# Side-chain preferences in a nanobody against a Mogibacterium Asp23/Gls24 protein

The target is an Asp23/Gls24 family envelope stress response protein from Mogibacterium.

Target sequence: MQVLNKSHYGAINITKQVMNKLVLDELLKYEDIVFPCSQTGKPLKKGFFSGINELLSSIEIHEAANGTYIVFYIIVKFGESINEISNAIFDSIERDFEMFSLVKPVEIKACIKGVQAEHLTRRDVEVIRTNE

Starting nanobody, numbered sequentially along the chain: EVQLVESGGGLVQPGGSLRLSCAASGFTFKLQSMSWVRQAPGKGLEWVATISHDGSSTDYVDSVKGRFTISRDNAKKSLYLQMNSLRAEDTAVYYCARISEIIGEIYYRGQGTLVTVSS

Modelled complex:
Amino acid sequence: MQVLNKSHYGAINITKQVMNKLVLDELLKYEDIVFPCSQTGKPLKKGFFSGINELLSSIEIHEAANGTYIVFYIIVKFGESINEISNAIFDSIERDFEMFSLVKPVEIKACIKGVQAEHLTRRDVEVIRTNE
Amino acid sequence: EVQLVESGGGLVQPGGSLRLSCAASGFTFKLQSMSWVRQAPGKGLEWVATISHDGSSTDYVDSVKGRFTISRDNAKKSLYLQMNSLRAEDTAVYYCARISEIIGEIYYRGQGTLVTVSS
């Protein structure tokens, strides 16, 4: 019998919600140089009343048999180092996962969809950290 | 671990000056904006000032404009608040903080440093 289990699905959903929030919080700590965006590079809302759920759409978390994969989509301010910013965010996410006794992600990928100066210039750059 | 340690508070007369310091560790300080918030006795937290990651942009609550100056030294991983022309209403515990203005959250703050302005 496969009433497997509402509590199993509930536990998975709670863990994903925690991971999503941790990742979003780290992005927002860089909010003057990192701007969450959609998978196609559309800037998500700015301002005090932006819905957190809309901002969470910049983050994808996939749990596979061998561990957790994280992807986030961002626009970066012109003049900043994409590699330096991405690695700082990766370090922060890993630190948060350790603090919450979560298993270190197998992979964290930053998808840089654009660079913001006076105008937004499209990019398609990925920075990837792999821990296997 | 992220740590923020404030210092420089004390007792000062109206019209006096103090310089607050905040030592930061456990994160890439030079890539993050930083703020000062304060809590007066019996009141909630009040945002005081914010400085961008590279120091190029600053903003202040109206009540402190022209009297307070926020600054940072990224090489020393330090945040400062120069407070001049202090008034009794500036009496508060001052906290160095990381905040999000987008969603209105304070992500981390230190233990704070007490500033008492009393005649």

All structures and outcomes described here are computational predictions, and none has been checked by experiment.

## CDR3 and the target surface around Leu28

The first design makes two swaps in the binder's CDR3 loop, E101K and I103L. Glu101 hydrogen-bonds through its backbone to target Glu31 while holding a like charge near it, and Ile103 rests against target Leu28. Benchmarked against the starting sequence, the variant ranks higher for predicted binding.

Lys101 keeps the backbone bond and Leu103 still meets Leu28, although binder Tyr107 no longer does. Relief of charge repulsion is a plausible cause, but neither swap is tested alone. Both enter the parent sequence, the best design so far, on which each new design is built.

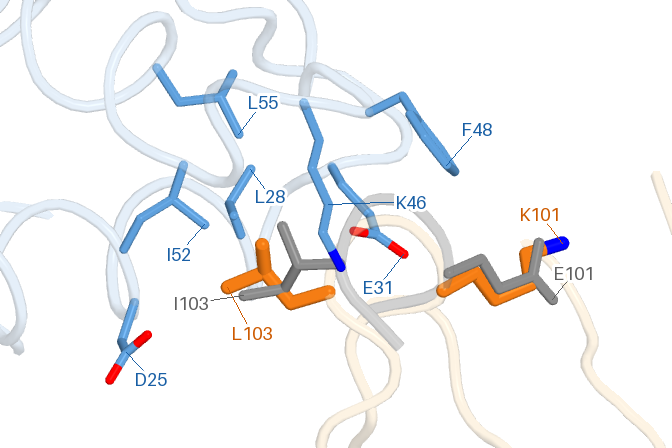
E101K and I103L near target Leu28 and Glu31, with old side chains in gray, new ones in orange and target residues in blue. The close-ups each come from a single predicted structure, whose polar contacts are dashed; the text follows the consensus of the predictions, so the two can differ.

R98S replaces a CDR3 arginine that lies against target Lys29, placing two positive charges together. Carrying R98S, the binder is predicted to bind better than the parent sequence. Ser98 has no persistent contact with the target, and hydrogen bonds from binder Gln32 to target Tyr30 and binder Tyr107 to target Asp25 disappear. Removing the repulsion apparently outweighs these losses, and the swap is retained.

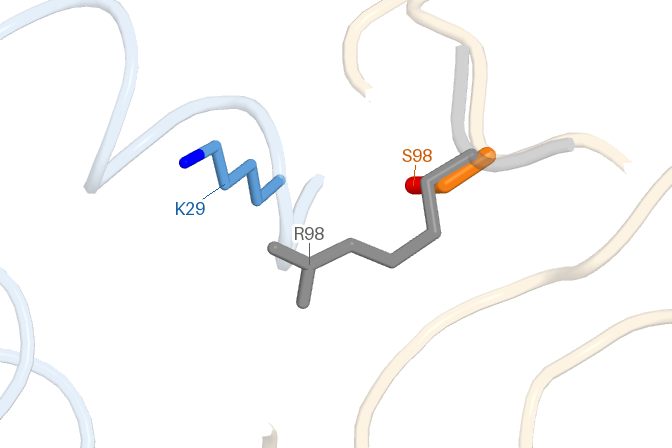
R98S beside target Lys29.

Y107Q alters a CDR3 tyrosine that leans on target Asp25 and Lys29. The computed result is that binding holds roughly steady. Gln107 touches only Lys29, while binder Thr28 reaches target Ala88 and binder Ile102 gains a backbone hydrogen bond to target Glu31. The aromatic ring seems dispensable, but the parent sequence stays as it is.

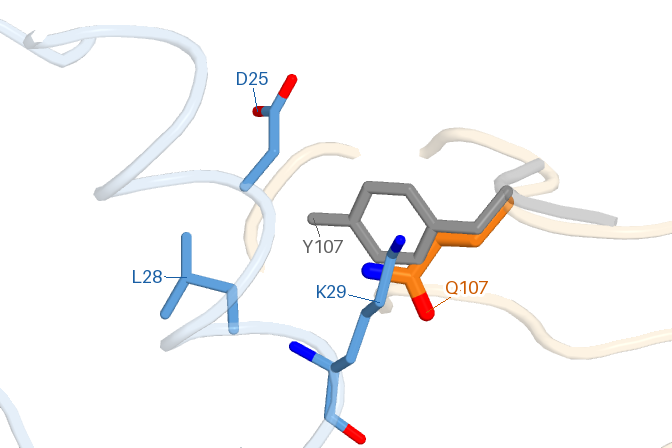
Y107Q with target Asp25, Leu28 and Lys29.

S100A removes the hydroxyl with which binder Ser100 hydrogen-bonds to target Glu31. Compared with the parent sequence, this variant ranks lower for predicted binding. Ala100 only grazes target Leu28 and Glu31. Binder Ile102 exchanges its packing against Glu31 for a backbone hydrogen bond, and Tyr107 regains its bond to target Asp25. These gains probably fail to replace the hydroxyl's bond to the acidic residue, so Ser100 stays.

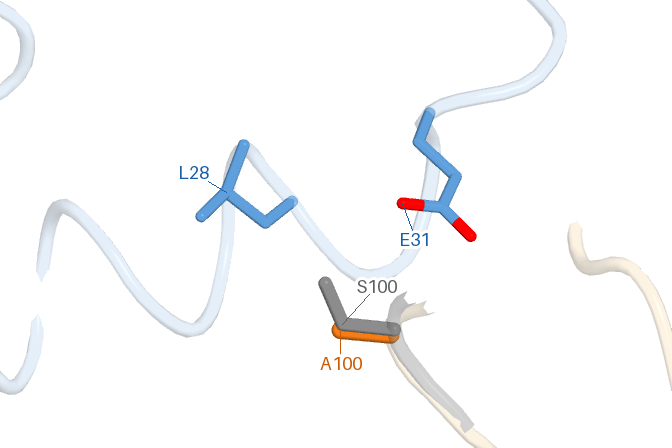
S100A with target Leu28 and Glu31.

I102Y puts an aromatic ring in place of the CDR3 isoleucine that sits against target Glu31. With this swap, the binder is expected to bind far worse than the parent sequence. Tyr102 contacts target Leu28 instead of Glu31, which suggests that the long, rigid side chain cannot use the space that suits a compact, branched one. The swap is dropped.

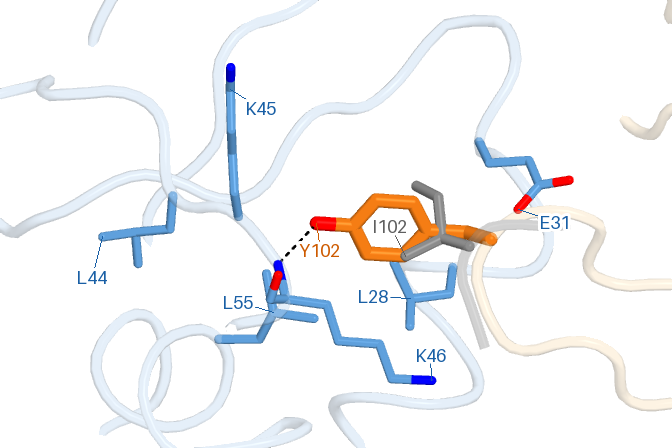
I102Y among target Leu28, Glu31, Lys46 and Leu55.

## CDR2 and the acidic patch

H53K changes a CDR2 histidine that fits against target Asp32, Ile33 and Glu80 and hydrogen-bonds to both acidic residues. The prediction here is that binding deteriorates. Lys53 forms a salt bridge with Glu80 and still touches Ile33, but it loses Asp32, and binder Leu31 loses contact with Ile33. A complementary charge seems a poor substitute for a ring that engages both acids, and His53 is kept.

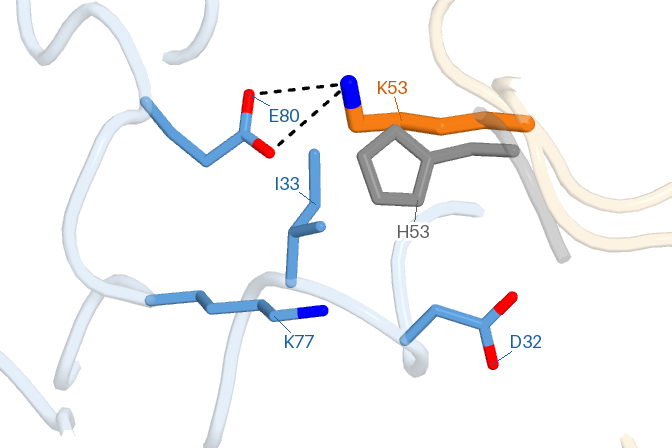
H53K with target Asp32, Ile33, Lys77 and Glu80.

## CDR3 along the Lys21 to Leu28 helix

L103W enlarges the binder leucine that makes hydrophobic contact with target Leu28. Set against the parent sequence, the variant ranks far lower for modelled binding. Trp103 keeps Leu28 and extends to target Lys46 and Ile52, but binder Ser100 loses its hydrogen bond to target Glu31 and Ile102 no longer rests on that residue. The bulky indole may gain its contacts by displacing the rest of the loop. Leu103 remains.

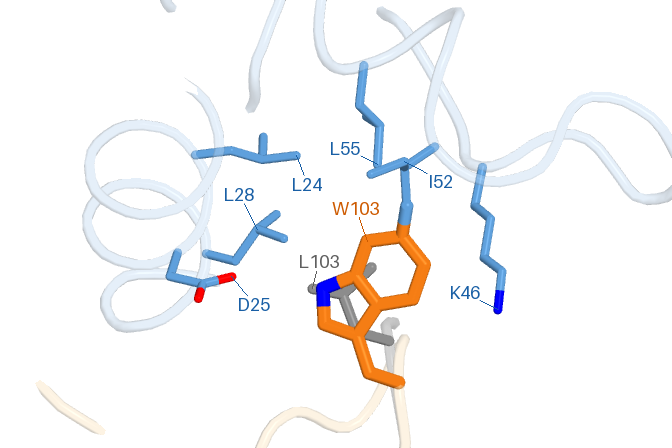
L103W among target Leu28, Lys46 and Ile52.

E105Y replaces a CDR3 glutamate that forms a salt bridge with target Lys21 but also lies near the negative charge of target Asp25. Carrying E105Y, the binder is predicted to bind much like the parent sequence. Tyr105 hydrogen-bonds to both residues, and new hydrogen bonds join the backbone of binder Ile102 to target Lys46 and binder Tyr107 to the Asp25 backbone. These bonds and the relieved repulsion may simply offset the lost salt bridge. The swap is not adopted.

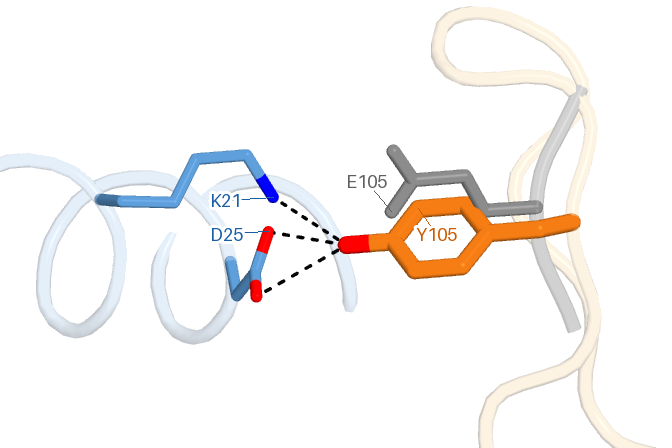
E105Y with target Lys21 and Asp25.

## CDR1 and CDR3 around Lys29 and Tyr30

The next design pairs Q32S in CDR1 with I102Y. Binder Gln32 lies along target Lys29 and Tyr30, and Ile102 against target Glu31. The modelled outcome is that binding deteriorates sharply. Ser32 scarcely reaches its neighbors, Tyr102 again moves to target Leu28, and binder Thr28 meets target Ala88. Because I102Y alone brings a large predicted loss, the effect of Q32S cannot be separated. Neither swap is kept.

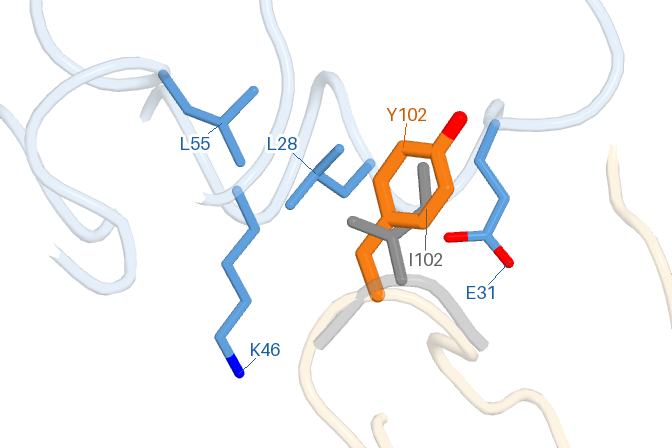
The I102Y swap of this pair, with target Leu28, Glu31, Lys46 and Leu55.

L31Y alters the CDR1 leucine nestled among target Tyr30, Ile33 and Ile85. Benchmarked against the parent sequence, this variant ranks lower for predicted binding. Tyr31 retains those partners, adds target Glu84 and Ala88, and hydrogen-bonds to Glu84, so the contacts do not explain the decline. The hydrophobic site may accommodate a larger, more polar side chain poorly. Leu31 stays.

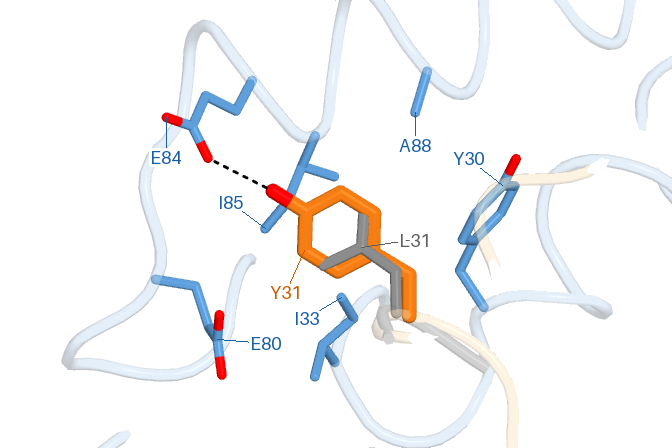
L31Y among target Tyr30, Ile33, Glu84, Ile85 and Ala88.

Y107R introduces a positive charge where binder Tyr107 touches target Asp25 and Lys29. Bearing this swap, the binder is expected to bind worse than the parent sequence. Arg107 stays against Lys29, hydrogen-bonds to the backbone of target Leu28 and forms a salt bridge with target Glu31, while the bridge from binder Glu105 to target Lys21 breaks. That loss, or the added charge beside Lys29, may outweigh the new bonds, and the swap is set aside.

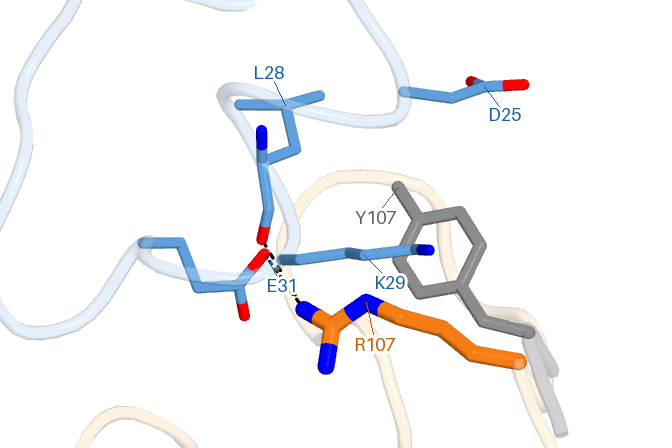
Y107R with target Asp25, Leu28, Lys29 and Glu31.

Q32E turns the amide of binder Gln32, which adjoins target Lys29 and Tyr30, into a carboxylate. In the prediction, binding weakens. Glu32 has the same partners, so the contacts offer no explanation. One possibility is the cost of partly burying a charge that forms no salt bridge, even with a lysine nearby. Gln32 is retained.

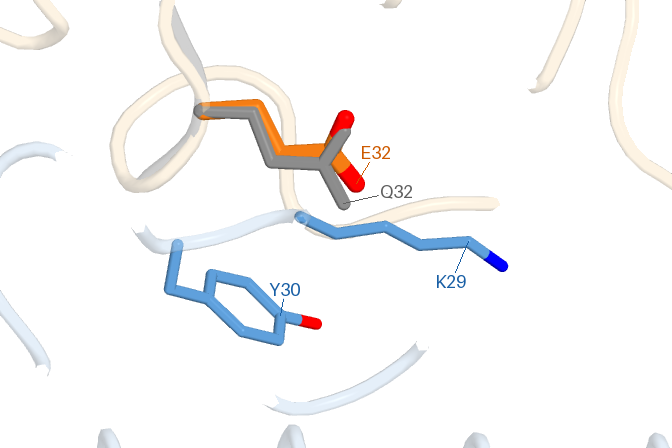
Q32E beside target Lys29 and Tyr30.

Y107N substitutes a short amide for the binder tyrosine resting on target Asp25 and Lys29. Relative to the parent sequence, the variant ranks higher for predicted binding. Asn107 touches only Lys29, and binder Ile102 gains a backbone hydrogen bond to target Glu31. Glutamine produces both changes without a benefit, so they cannot by themselves account for the gain. The shorter, less flexible asparagine may fit more easily, and it joins the parent sequence.

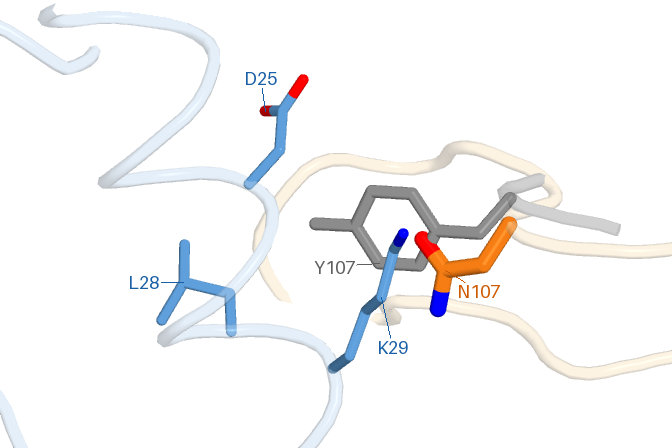
Y107N with target Asp25, Leu28 and Lys29.

L31Y is then combined with N107A, changing the leucine among target Tyr30, Ile33 and Ile85 and the asparagine against target Lys29. Carrying both swaps, the binder is predicted to bind far worse than the new parent sequence. Tyr31 again adds target Ala88 and a hydrogen bond to Glu84, Ala107 still touches Lys29, and binder Val2 meets target Arg95. The drop exceeds that for L31Y alone, hinting at a cost for alanine, but N107A is not isolated and the parent sequences differ. Both swaps are discarded.

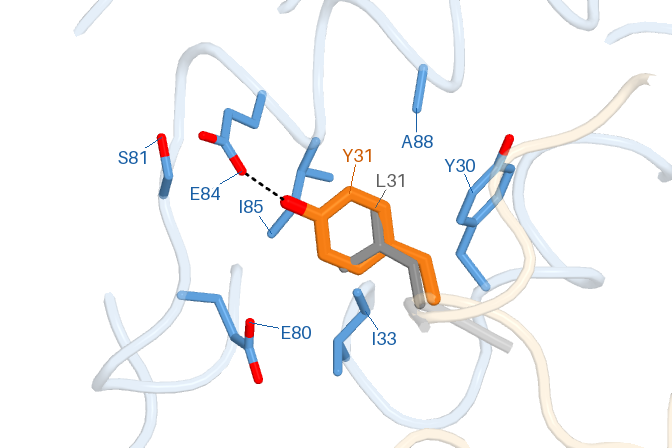
The L31Y swap of this pair, with target Tyr30, Ile33, Glu84, Ile85 and Ala88.

## CDR2 between Asp32 and Glu80

H53E places an acid where binder His53 touches target Asp32 and Ile33, bonding to Asp32 through its backbone and also to target Glu80. The computed effect is that binding deteriorates. Glu53 keeps Ile33 and forms a salt bridge with target Lys77, and binder Ser33 gains a hydrogen bond to Asp32. However, the histidine's bonds are gone and the new carboxylate sits near both target acids. Since lysine also ranks lower, the loss probably reflects histidine's particular fit as well as repulsion. His53 remains.

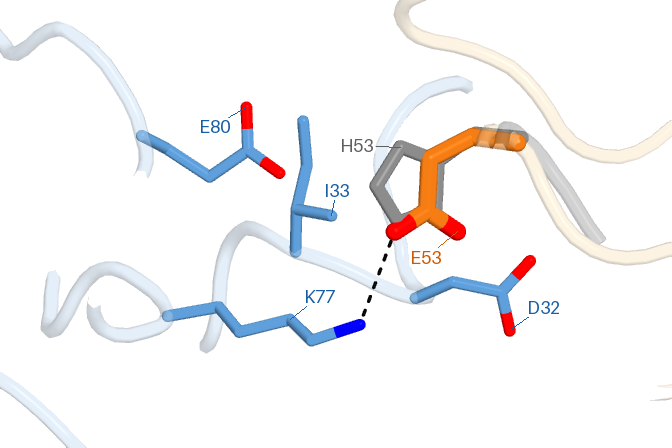
H53E with target Asp32, Ile33, Lys77 and Glu80.

## The interface as a whole

The best design carries R98S, E101K, I103L and Y107N. It ranks far above the starting nanobody for predicted binding, and its interface is modelled with confidence.

Final sequence: EVQLVESGGGLVQPGGSLRLSCAASGFTFKLQSMSWVRQAPGKGLEWVATISHDGSSTDYVDSVKGRFTISRDNAKKSLYLQMNSLRAEDTAVYYCASISKILGEINYRGQGTLVTVSS

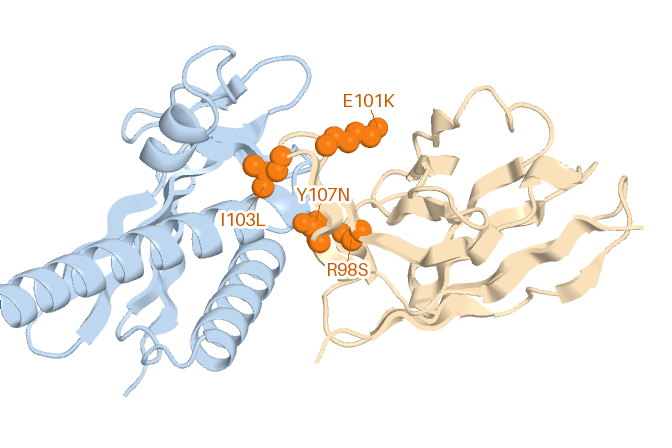
The final complex, with the target in pale blue, the binder in pale orange and the side chains that differ from the start as orange spheres.

The predictions favor a binder that covers the target's Leu28 to Ile33 stretch with moderately sized side chains. In CDR1, this means an aliphatic Leu31 among target Tyr30, Ile33 and Ile85, and a neutral Gln32 against Lys29 and Tyr30. Binder Lys30 pairs with target Glu84, although it is never varied. In CDR2, histidine at position 53 is preferred to lysine or glutamate.

In CDR3, the predictions favor a hydroxyl at position 100 for target Glu31, compact hydrophobic residues at 102 and 103 around target Leu28, and a short amide at 107 beside target Lys29. Position 105 accepts glutamate or tyrosine, and the unvaried Tyr108 hydrogen-bonds to target Lys29 and Arg95.

They disfavor like charges at close range, as with Arg98 near target Lys29, Glu53 near the acidic patch and possibly Glu101 near target Glu31. They also disfavor large aromatic residues at binder positions 31, 102 and 103, even when these touch more of the target.